Side-chain changes in a nanobody designed against phosphoribosyl-ATP pyrophosphatase

The target is phosphoribosyl-ATP pyrophosphatase, with the sequence: MNDDAPDPADADPAPAPADAEQTPDSEILDDLFAVIESRKAELPADSYTASLFTHEKGDNAVLEKLGEETTELVLAAKDDDTEEIAHEAADIVYHMLVLLSMKGMDLEDLRRELQERY

The starting nanobody, numbered sequentially rather than by an antibody scheme, is: QLQLVETGGGLVKPGGSLRLSCVVSGFTSTNYFLAWVRQAPGKELEWVSSILRSDGLTYYEDSVKGRFTISTDNAKNTLYLQMSSLKPEDTAVYYCARATPINPNDVSRMSHWGQGTQVTVSS

Modelled complex:
Amino acid sequence: MNDDAPDPADADPAPAPADAEQTPDSEILDDLFAVIESRKAELPADSYTASLFTHEKGDNAVLEKLGEETTELVLAAKDDDTEEIAHEAADIVYHMLVLLSMKGMDLEDLRRELQERY
Amino acid sequence: QLQLVETGGGLVKPGGSLRLSCVVSGFTSTNYFLAWVRQAPGKELEWVSSILRSDGLTYYEDSVKGRFTISTDNAKNTLYLQMSSLKPEDTAVYYCARATPINPNDVSRMSHWGQGTQVTVSS
């Protein structure tokens, strides 16, 4: 689900930037998960996400990436590299969502667990 | 902080070859995508190719398949674009950038852009 309204062929100013202040998008995880599910269902060629679902290692491909990304996050944190921390954290979240999809789970499962701990 | 610097651009005749380099510094990890993106005069940015540095997984825009090869030498922290069978329409400034796993060909989600290197293909 993309929150950007597509412009007509002749650009007009109707779809102003979603917010001039760039507020946090509370639906970003839903949008990301929907894209992941679409790639799982369609398996388009030239898609990294699709390649994870068809990987010869099965779900180990994603599990290995999670381990690697977590190590990268730890190293970035030790270096106080805030830009890289954000990148590694986002990569972890992405691969975690892929894993949920592989296990037949959805984002609601994650939200329910977080809600219980909040 | 991750920094990317392109080199290797120049003037070449149609049908010729050229190899671009992008030197990666400020970050030792290889577990991410890098991409080549180009901008022809008066045109928008056009994705060319992406590679996952750690795995060597590659993706190419259709018009360059079979002519361009993306690769990395991770020991030298360098990304390459080997261009062959060059055409005048390949004339552009070529950039390297960091791409995301979900959309490694989506220019709007790329970051850490290099300064670019000019490639000119003309008689």
């Amino acid at each position: 689900m993309n929150d950007d309204a597509p412009d007509p062929a002749d650009a007009d100013p109707a779809p102003a930037p979603a917010d001039a202040e760039q507020t946090p998008d509370s639906e970003i995880l839903d949008d990301l998960f929907a894209v992941i599910e679409s790639r799982k269902a369609e398996l388009p060629a030239d898609s990294y996400t699709a390649s994870l679902f068809t990987h010869e290692k099965g779900d180990n491909a994603v599990l290995e990436k999670l381990g690697e990304e977590t190590t990268e996050l730890v190293l970035a944190a030790k270096d106080d590299d805030t830009e890289e921390i954000a990148h590694e954290a986002a990569d972890i979240v992405y691969h975690m969502l892929v894993l949920l999809s592989m296990k037949g789970m959805d984002l609601e499962d994650l939200r329910r667990e977080l809600q219980e701990r909040y | 902080q991750l920094q990317l610097v392109e080199t290797g651009g120049g003037l070449v005749k149609p049908g010729g070859s050229l190899r671009l380099s992008c030197v990666v510094s400020g970050f030792t990890s290889t577990n991410y995508f890098l991409a080549w993106v180009r901008q022809a005069p008066g045109k928008e940015l056009e994705w060319v190719s992406s590679i996952l540095r750690s795995d060597g997984l590659t993706y190419y825009e259709d018009s360059v398949k079979g002519r361009f090869t993306i690769s990395t030498d991770n020991a030298k922290n360098t990304l390459y674009l080997q261009m062959s069978s060059l055409k005048p329409e390949d004339t552009a400034v070529y950039y390297c950038a960091r791409a995301t796993p979900i959309n490694p060909n989506d220019v709007s989600r790329m970051s850490h852009w290099g300064q670019g290197t000019q490639v000119t293909v003309s008689s």

All structures and effects on binding described here are computed, and none has been measured.

The first trial changes tyrosine 59 to serine in the binder's CDR2, which would seem to leave predicted affinity lower than that of the starting design. Tyr59 rests against target Asp46, Ser47 and Tyr48, where a loop enters a helix, and hydrogen bonds to the backbone of Tyr48. The variant cannot be placed reliably on the target. Serine keeps a hydroxyl but probably lacks the reach and surface of the ring. The starting design remains the reference, the best design so far, on which each trial is built.

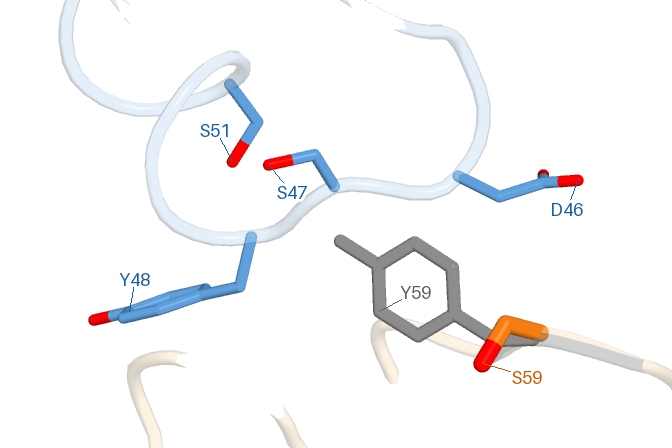
Tyrosine 59 to serine, overlaid on the reference pose, with the old side chain gray, the new one orange, and target Asp46, Ser47, Tyr48 and Ser51 blue. Dashes in these pictures mark polar contacts in a single prediction; the text counts only contacts that most of the models share.

If the binder instead changes tyrosine 59 to valine, its complex with the target is predicted to form less readily. No dependable binding geometry emerges. Valine is nonpolar, but it has no hydroxyl for the target backbone and is presumably too short to cover the stretch from Asp46 to Tyr48.

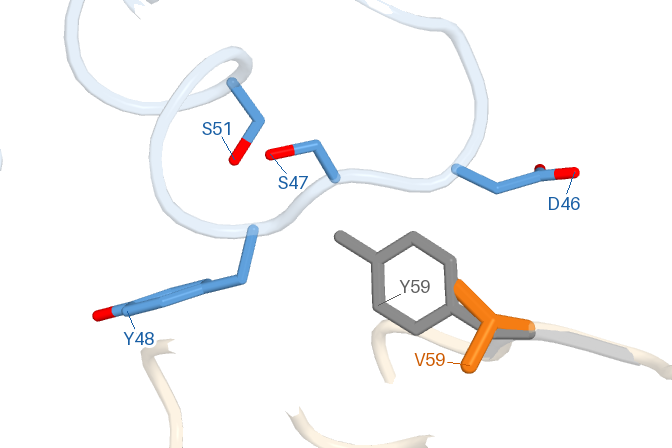
Tyrosine 59 to valine, overlaid on the reference pose beside target Asp46, Ser47, Tyr48 and Ser51.

For the variant combining serine 29 to glutamate, phenylalanine 33 to valine and leucine 52 to valine, the computed strength of binding shrinks. In the reference, Ser29 of CDR1 hydrogen bonds to target Glu72, while Phe33 of CDR1 and Leu52 of CDR2 both lean on target Tyr48. The variant's position is uncertain. Glutamate may be repelled by Glu72, and the two valines may leave Tyr48 less covered, but the trial does not separate these effects.

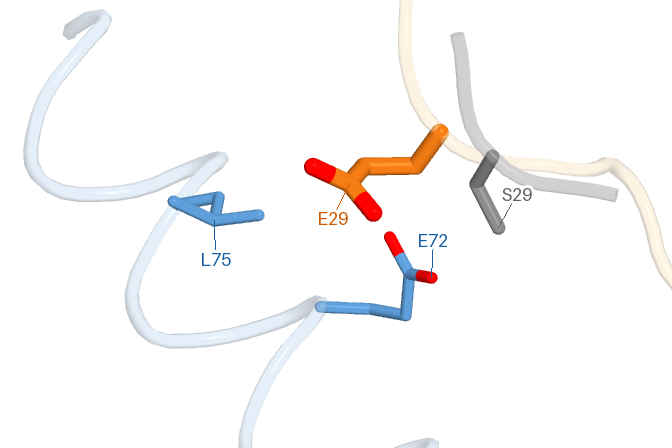
Serine 29 to glutamate, overlaid on the reference pose near target Glu72 and Leu75.

Changing asparagine 31 to histidine in CDR1 appears to leave modelled affinity lower. Asn31 hydrogen bonds to Lys65, Glu68 and Glu69 on a target helix, where an amide that both donates and accepts suits the mixed charges. With histidine the complex is poorly defined, perhaps because the larger ring cannot present its polar atoms in the same geometry.

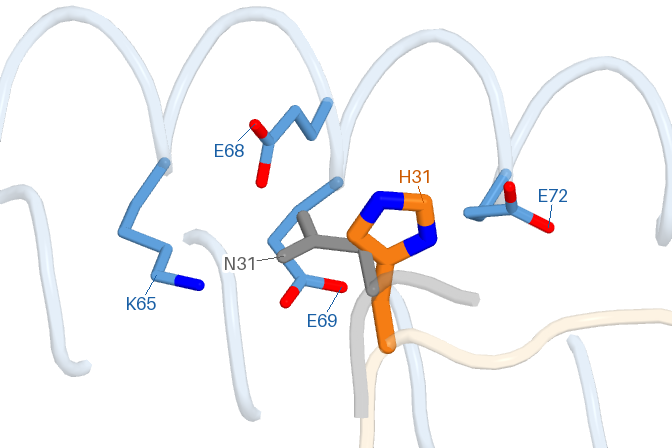
Asparagine 31 to histidine, with target Lys65, Glu68, Glu69 and Glu72.

With a change of serine 29 to isoleucine, the complex is expected to form less readily. Binder Ser29 lies against target Glu72 as well as hydrogen bonding to it. The variant has no trustworthy placement, but a branched hydrocarbon cannot supply that bond and would plausibly sit badly against a carboxylate.

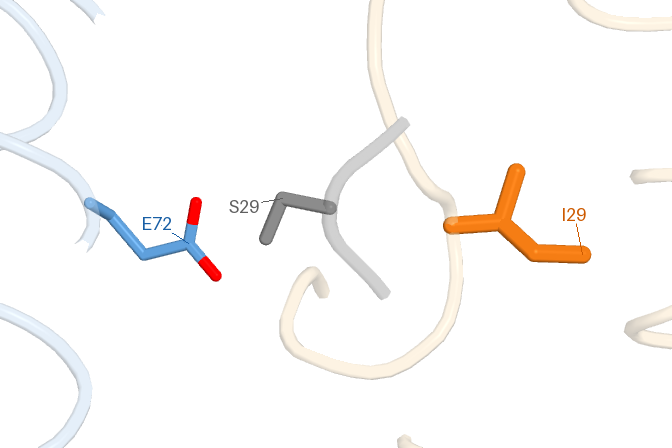
Serine 29 to isoleucine, overlaid on the reference pose beside target Glu72.

For the serine 29 to tryptophan variant, predicted binding weakens. The new contacts cannot be established, though a bulky ring seems a poor substitute for a hydroxyl beside target Glu72. Glutamate, isoleucine and tryptophan are all larger than serine, so limited room is one possible common cause, with the caveat that glutamate is not tried alone.

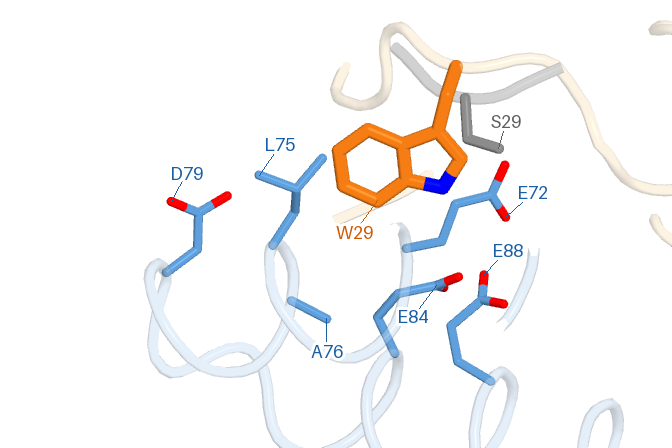
Serine 29 to tryptophan, with target Glu72, Leu75, Ala76, Asp79, Glu84 and Glu88.

It would seem that changing tyrosine 59 to isoleucine leaves computed affinity lower. As with serine and valine here, the binder finds no convincing orientation. Together the three trials suggest that neither a small hydroxyl side chain nor aliphatic bulk replaces tyrosine against target Asp46, Ser47 and Tyr48. They do not show whether the ring or its hydrogen bond matters more.

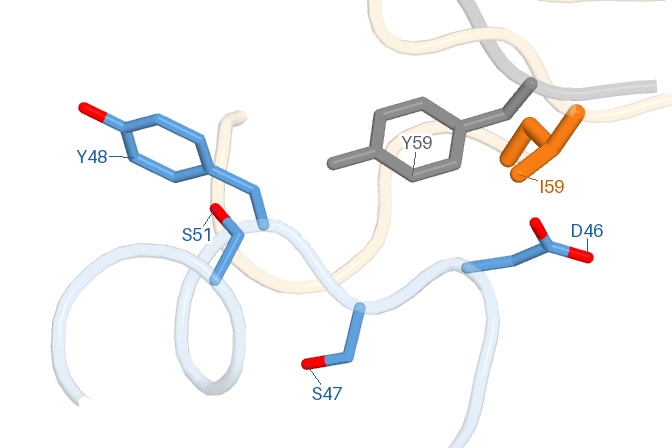
Tyrosine 59 to isoleucine, with target Asp46, Ser47, Tyr48 and Ser51.

If the binder changes leucine 52 to isoleucine, the modelled complex forms less readily. Leu52 contacts target Tyr48, and the variant is too uncertainly placed to show whether that contact survives. The two side chains have the same size and similar hydrophobicity, which points to shape, since isoleucine branches closer to the backbone. The starting design is still the reference.

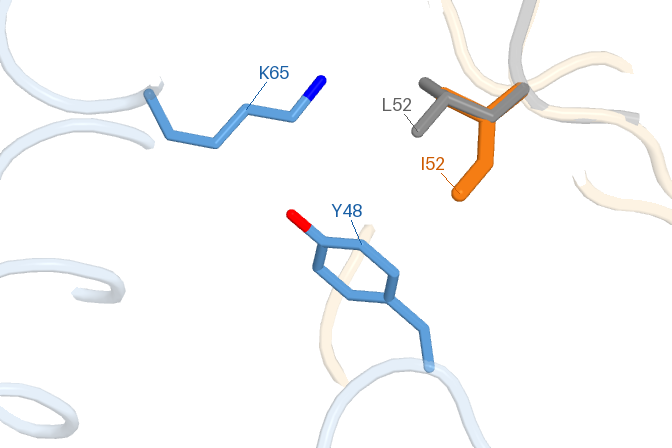
Leucine 52 to isoleucine, with target Tyr48 and Lys65.

For the histidine 112 to lysine variant, the predicted strength of binding persists at about the same level. His112, in CDR3, touches target Glu83 and hydrogen bonds to it, whereas lysine forms a salt bridge with it. The binder also shifts, and its Asn31 loses the hydrogen bond to target Glu69. Gain and loss may roughly cancel, and the change is not carried forward.

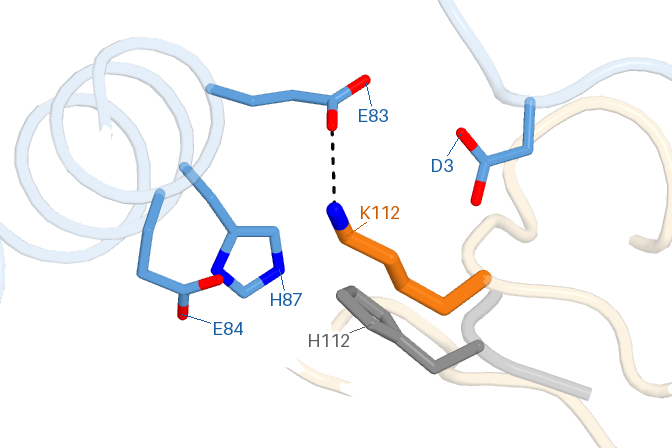
Histidine 112 to lysine, with target Asp3, Glu83, Glu84 and His87.

Changing proline 101 to phenylalanine in CDR3 would seem to leave predicted affinity far higher. Pro101 sits against target Tyr48, Asp91 and Tyr94. Phenylalanine keeps these neighbours and also reaches target His95, so its broad ring probably fills a largely aromatic site that proline occupies only in part. The binder moves and its His112 loses the hydrogen bond to target Glu83, apparently an affordable cost. This variant becomes the reference.

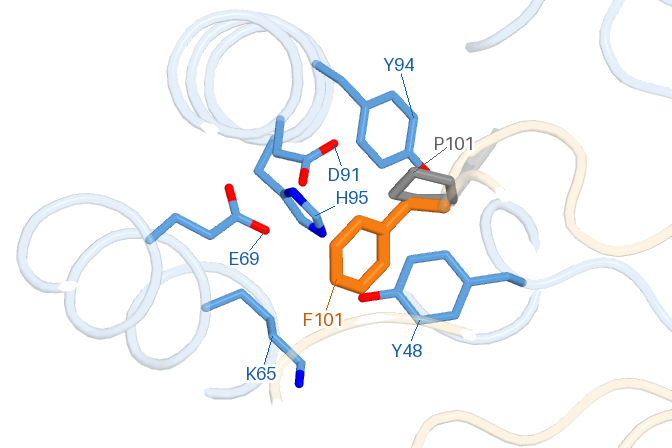
Proline 101 to phenylalanine, with target Tyr48, Lys65, Glu69, Asp91, Tyr94 and His95.

If the binder changes serine 29 to glycine, phenylalanine 33 to glycine and arginine 109 to valine together, the complex is expected to form far less readily. No reliable arrangement is found for it. The glycines remove the hydroxyl that bonds to target Glu72 and the ring that meets target Tyr48, and they may also loosen CDR1. Arg109, in CDR3, has no lasting contact with the target, which makes the glycines the likelier cause, although no change is isolated. None is kept.

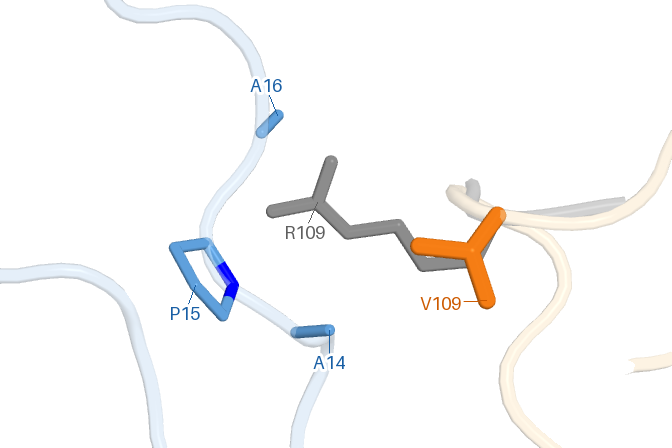
Arginine 109 to valine, overlaid on the reference pose near target Ala14, Pro15 and Ala16.

For the isoleucine 102 to leucine variant, the computed strength of binding grows. Both side chains at this CDR3 position nestle against target Leu32, Val35 and Tyr94, a hydrophobic patch formed by helices. With leucine the binder shifts, and the backbone at 102 regains a hydrogen bond to target Arg39 that is present in the starting design but absent from the reference. Branching farther from the backbone may permit this fit. Although the binder's framework Lys65 loses its salt bridge to target Asp46, Leu102 joins Phe101 in the reference.

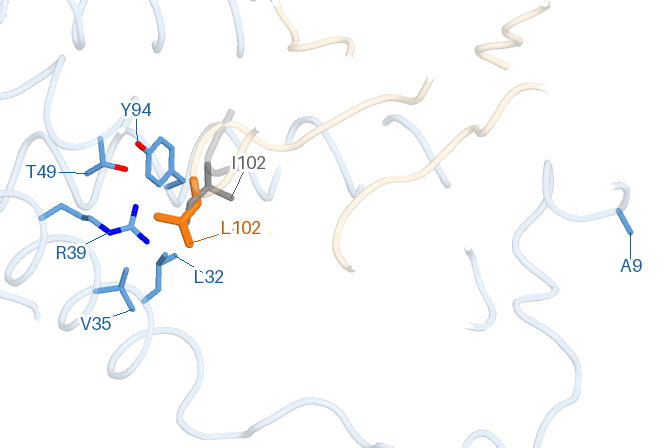
Isoleucine 102 to leucine, with target Ala9, Leu32, Val35, Arg39, Thr49 and Tyr94.

Changing threonine 30 to isoleucine, arginine 98 to histidine and proline 104 to threonine together appears to leave modelled affinity higher. In CDR1, Thr30 only grazes target Glu72, and isoleucine makes no consistent contact. In CDR3, Arg98 forms salt bridges with target Glu84 and Glu88 and lies against His87. Histidine gives up the bridges but stays against His87 and hydrogen bonds to it. Binder Pro104 merely brushes target Tyr48, whereas threonine settles against that ring and hydrogen bonds to the backbone of target Asp46.

The binder also repositions. The backbone of its Gln1 gains a hydrogen bond to target Glu83, and its Phe27 gains contact with target Glu83 and His87. Meanwhile binder Ser29 loses its hydrogen bond to target Glu72, and binder His112 leaves target His87. The new interactions seem to outweigh those lost, but no single change can be credited. All three enter the reference.

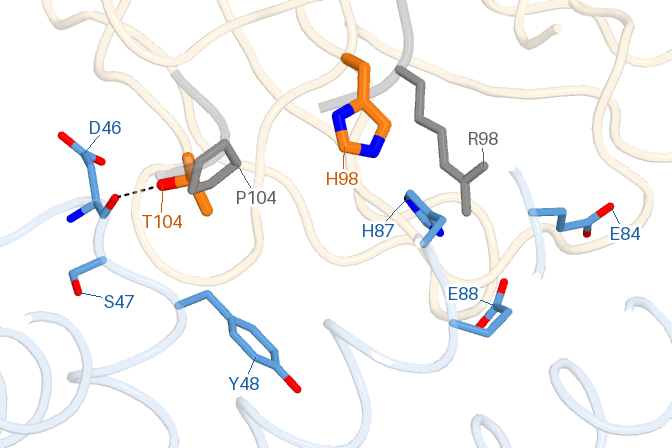
Arginine 98 to histidine and proline 104 to threonine, with target Asp46, Ser47, Tyr48, Glu84, His87 and Glu88.

With a change of phenylalanine 101 to valine, the complex is predicted to form far less readily. Phe101 spans target Tyr48, Asp91, Tyr94 and His95, while the valine variant has no well-defined place on the target. Both proline and valine fare much worse than phenylalanine, which suggests that a small nonpolar side chain cannot fill this site. Phe101 stays.

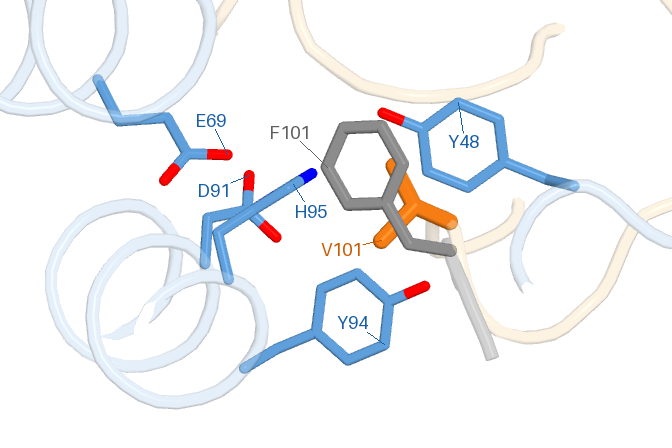
Phenylalanine 101 to valine, with target Tyr48, Glu69, Asp91, Tyr94 and His95.

For the phenylalanine 33 to aspartate variant, the expected strength of binding shrinks sharply. A ring lying against target Tyr48 gives way to a short, charged group, and the binding geometry becomes uncertain. Loss of cover for Tyr48 is a reasonable explanation, and it also fits the combined variants that carry valine or glycine here. The reference keeps Phe33.

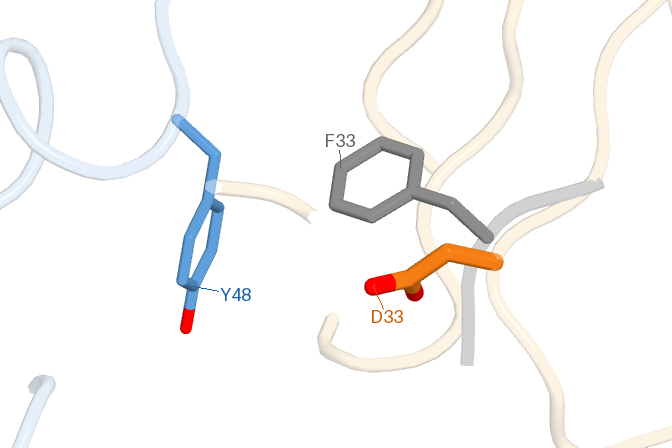
Phenylalanine 33 to aspartate, overlaid on the reference pose beside target Tyr48.

It would seem that changing asparagine 105 to glycine in CDR3 leaves predicted affinity far lower. Asn105 makes only glancing contact with target Asp46 and glycine makes none that lasts, so direct contacts explain little. However, binder Leu102 loses its backbone hydrogen bond to target Arg39, and binder Thr104 loses its bond to the backbone of Asp46. Asparagine may hold the loop in a shape that the more flexible glycine cannot maintain. The change is not kept.

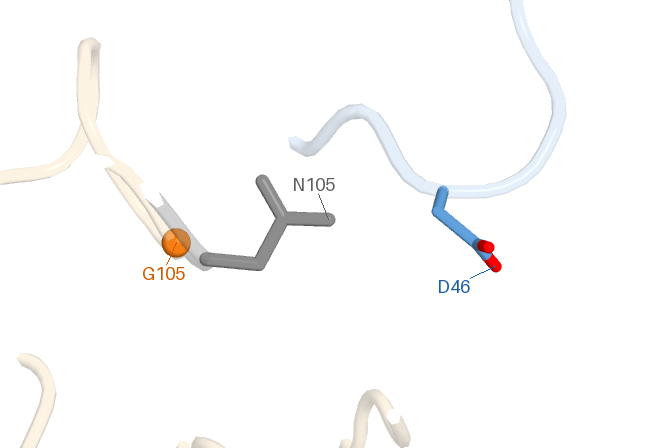
Asparagine 105 to glycine, with target Asp46.

The best design overall therefore carries threonine 30 to isoleucine, arginine 98 to histidine, proline 101 to phenylalanine, isoleucine 102 to leucine and proline 104 to threonine. It is predicted to bind far better than the starting design, and its interface is modelled with confidence.

Its sequence is: QLQLVETGGGLVKPGGSLRLSCVVSGFTSINYFLAWVRQAPGKELEWVSSILRSDGLTYYEDSVKGRFTISTDNAKNTLYLQMSSLKPEDTAVYYCAHATFLNTNDVSRMSHWGQGTQVTVSS

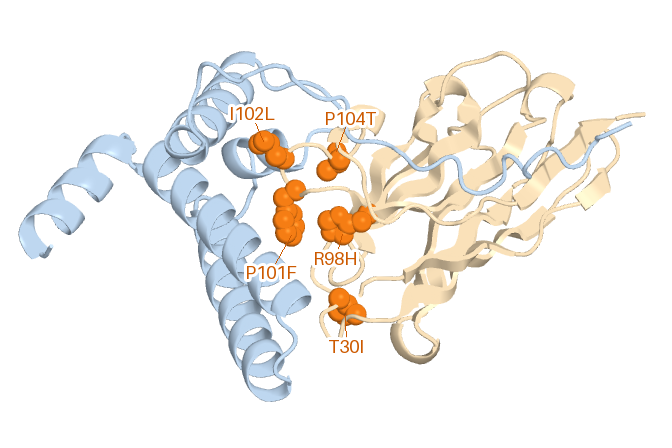
The whole final complex, with the target pale blue, the binder pale orange and the side chains that differ from the start as orange spheres.

Against this target, the predictions favor a CDR3 that fits the nonpolar surface around target Tyr48 and Tyr94. That means a large aromatic ring at binder position 101, reaching target His95, and leucine at 102, with its side chain on target Leu32 and Val35 and its backbone bonded to Arg39. They also favor keeping binder Phe33, Leu52 and Tyr59, which surround target Tyr48 in the starting design. Histidine at 98 and threonine at 104 offer hydrogen bonds to target His87 and Asp46, but are supported only as a set with Ile30.

Along the charged target helix from Lys65 to Glu72, the predictions favor small polar side chains, namely binder Ser29 and Asn31. An added salt bridge from position 112 brings no clear benefit. The changes to avoid are bulk at 29, histidine at 31, smaller nonaromatic residues at 33, 59 or 101, isoleucine in place of leucine at 52 or 102, and glycine at 105, where a residue with little contact of its own appears to support the hydrogen bonds of its neighbours.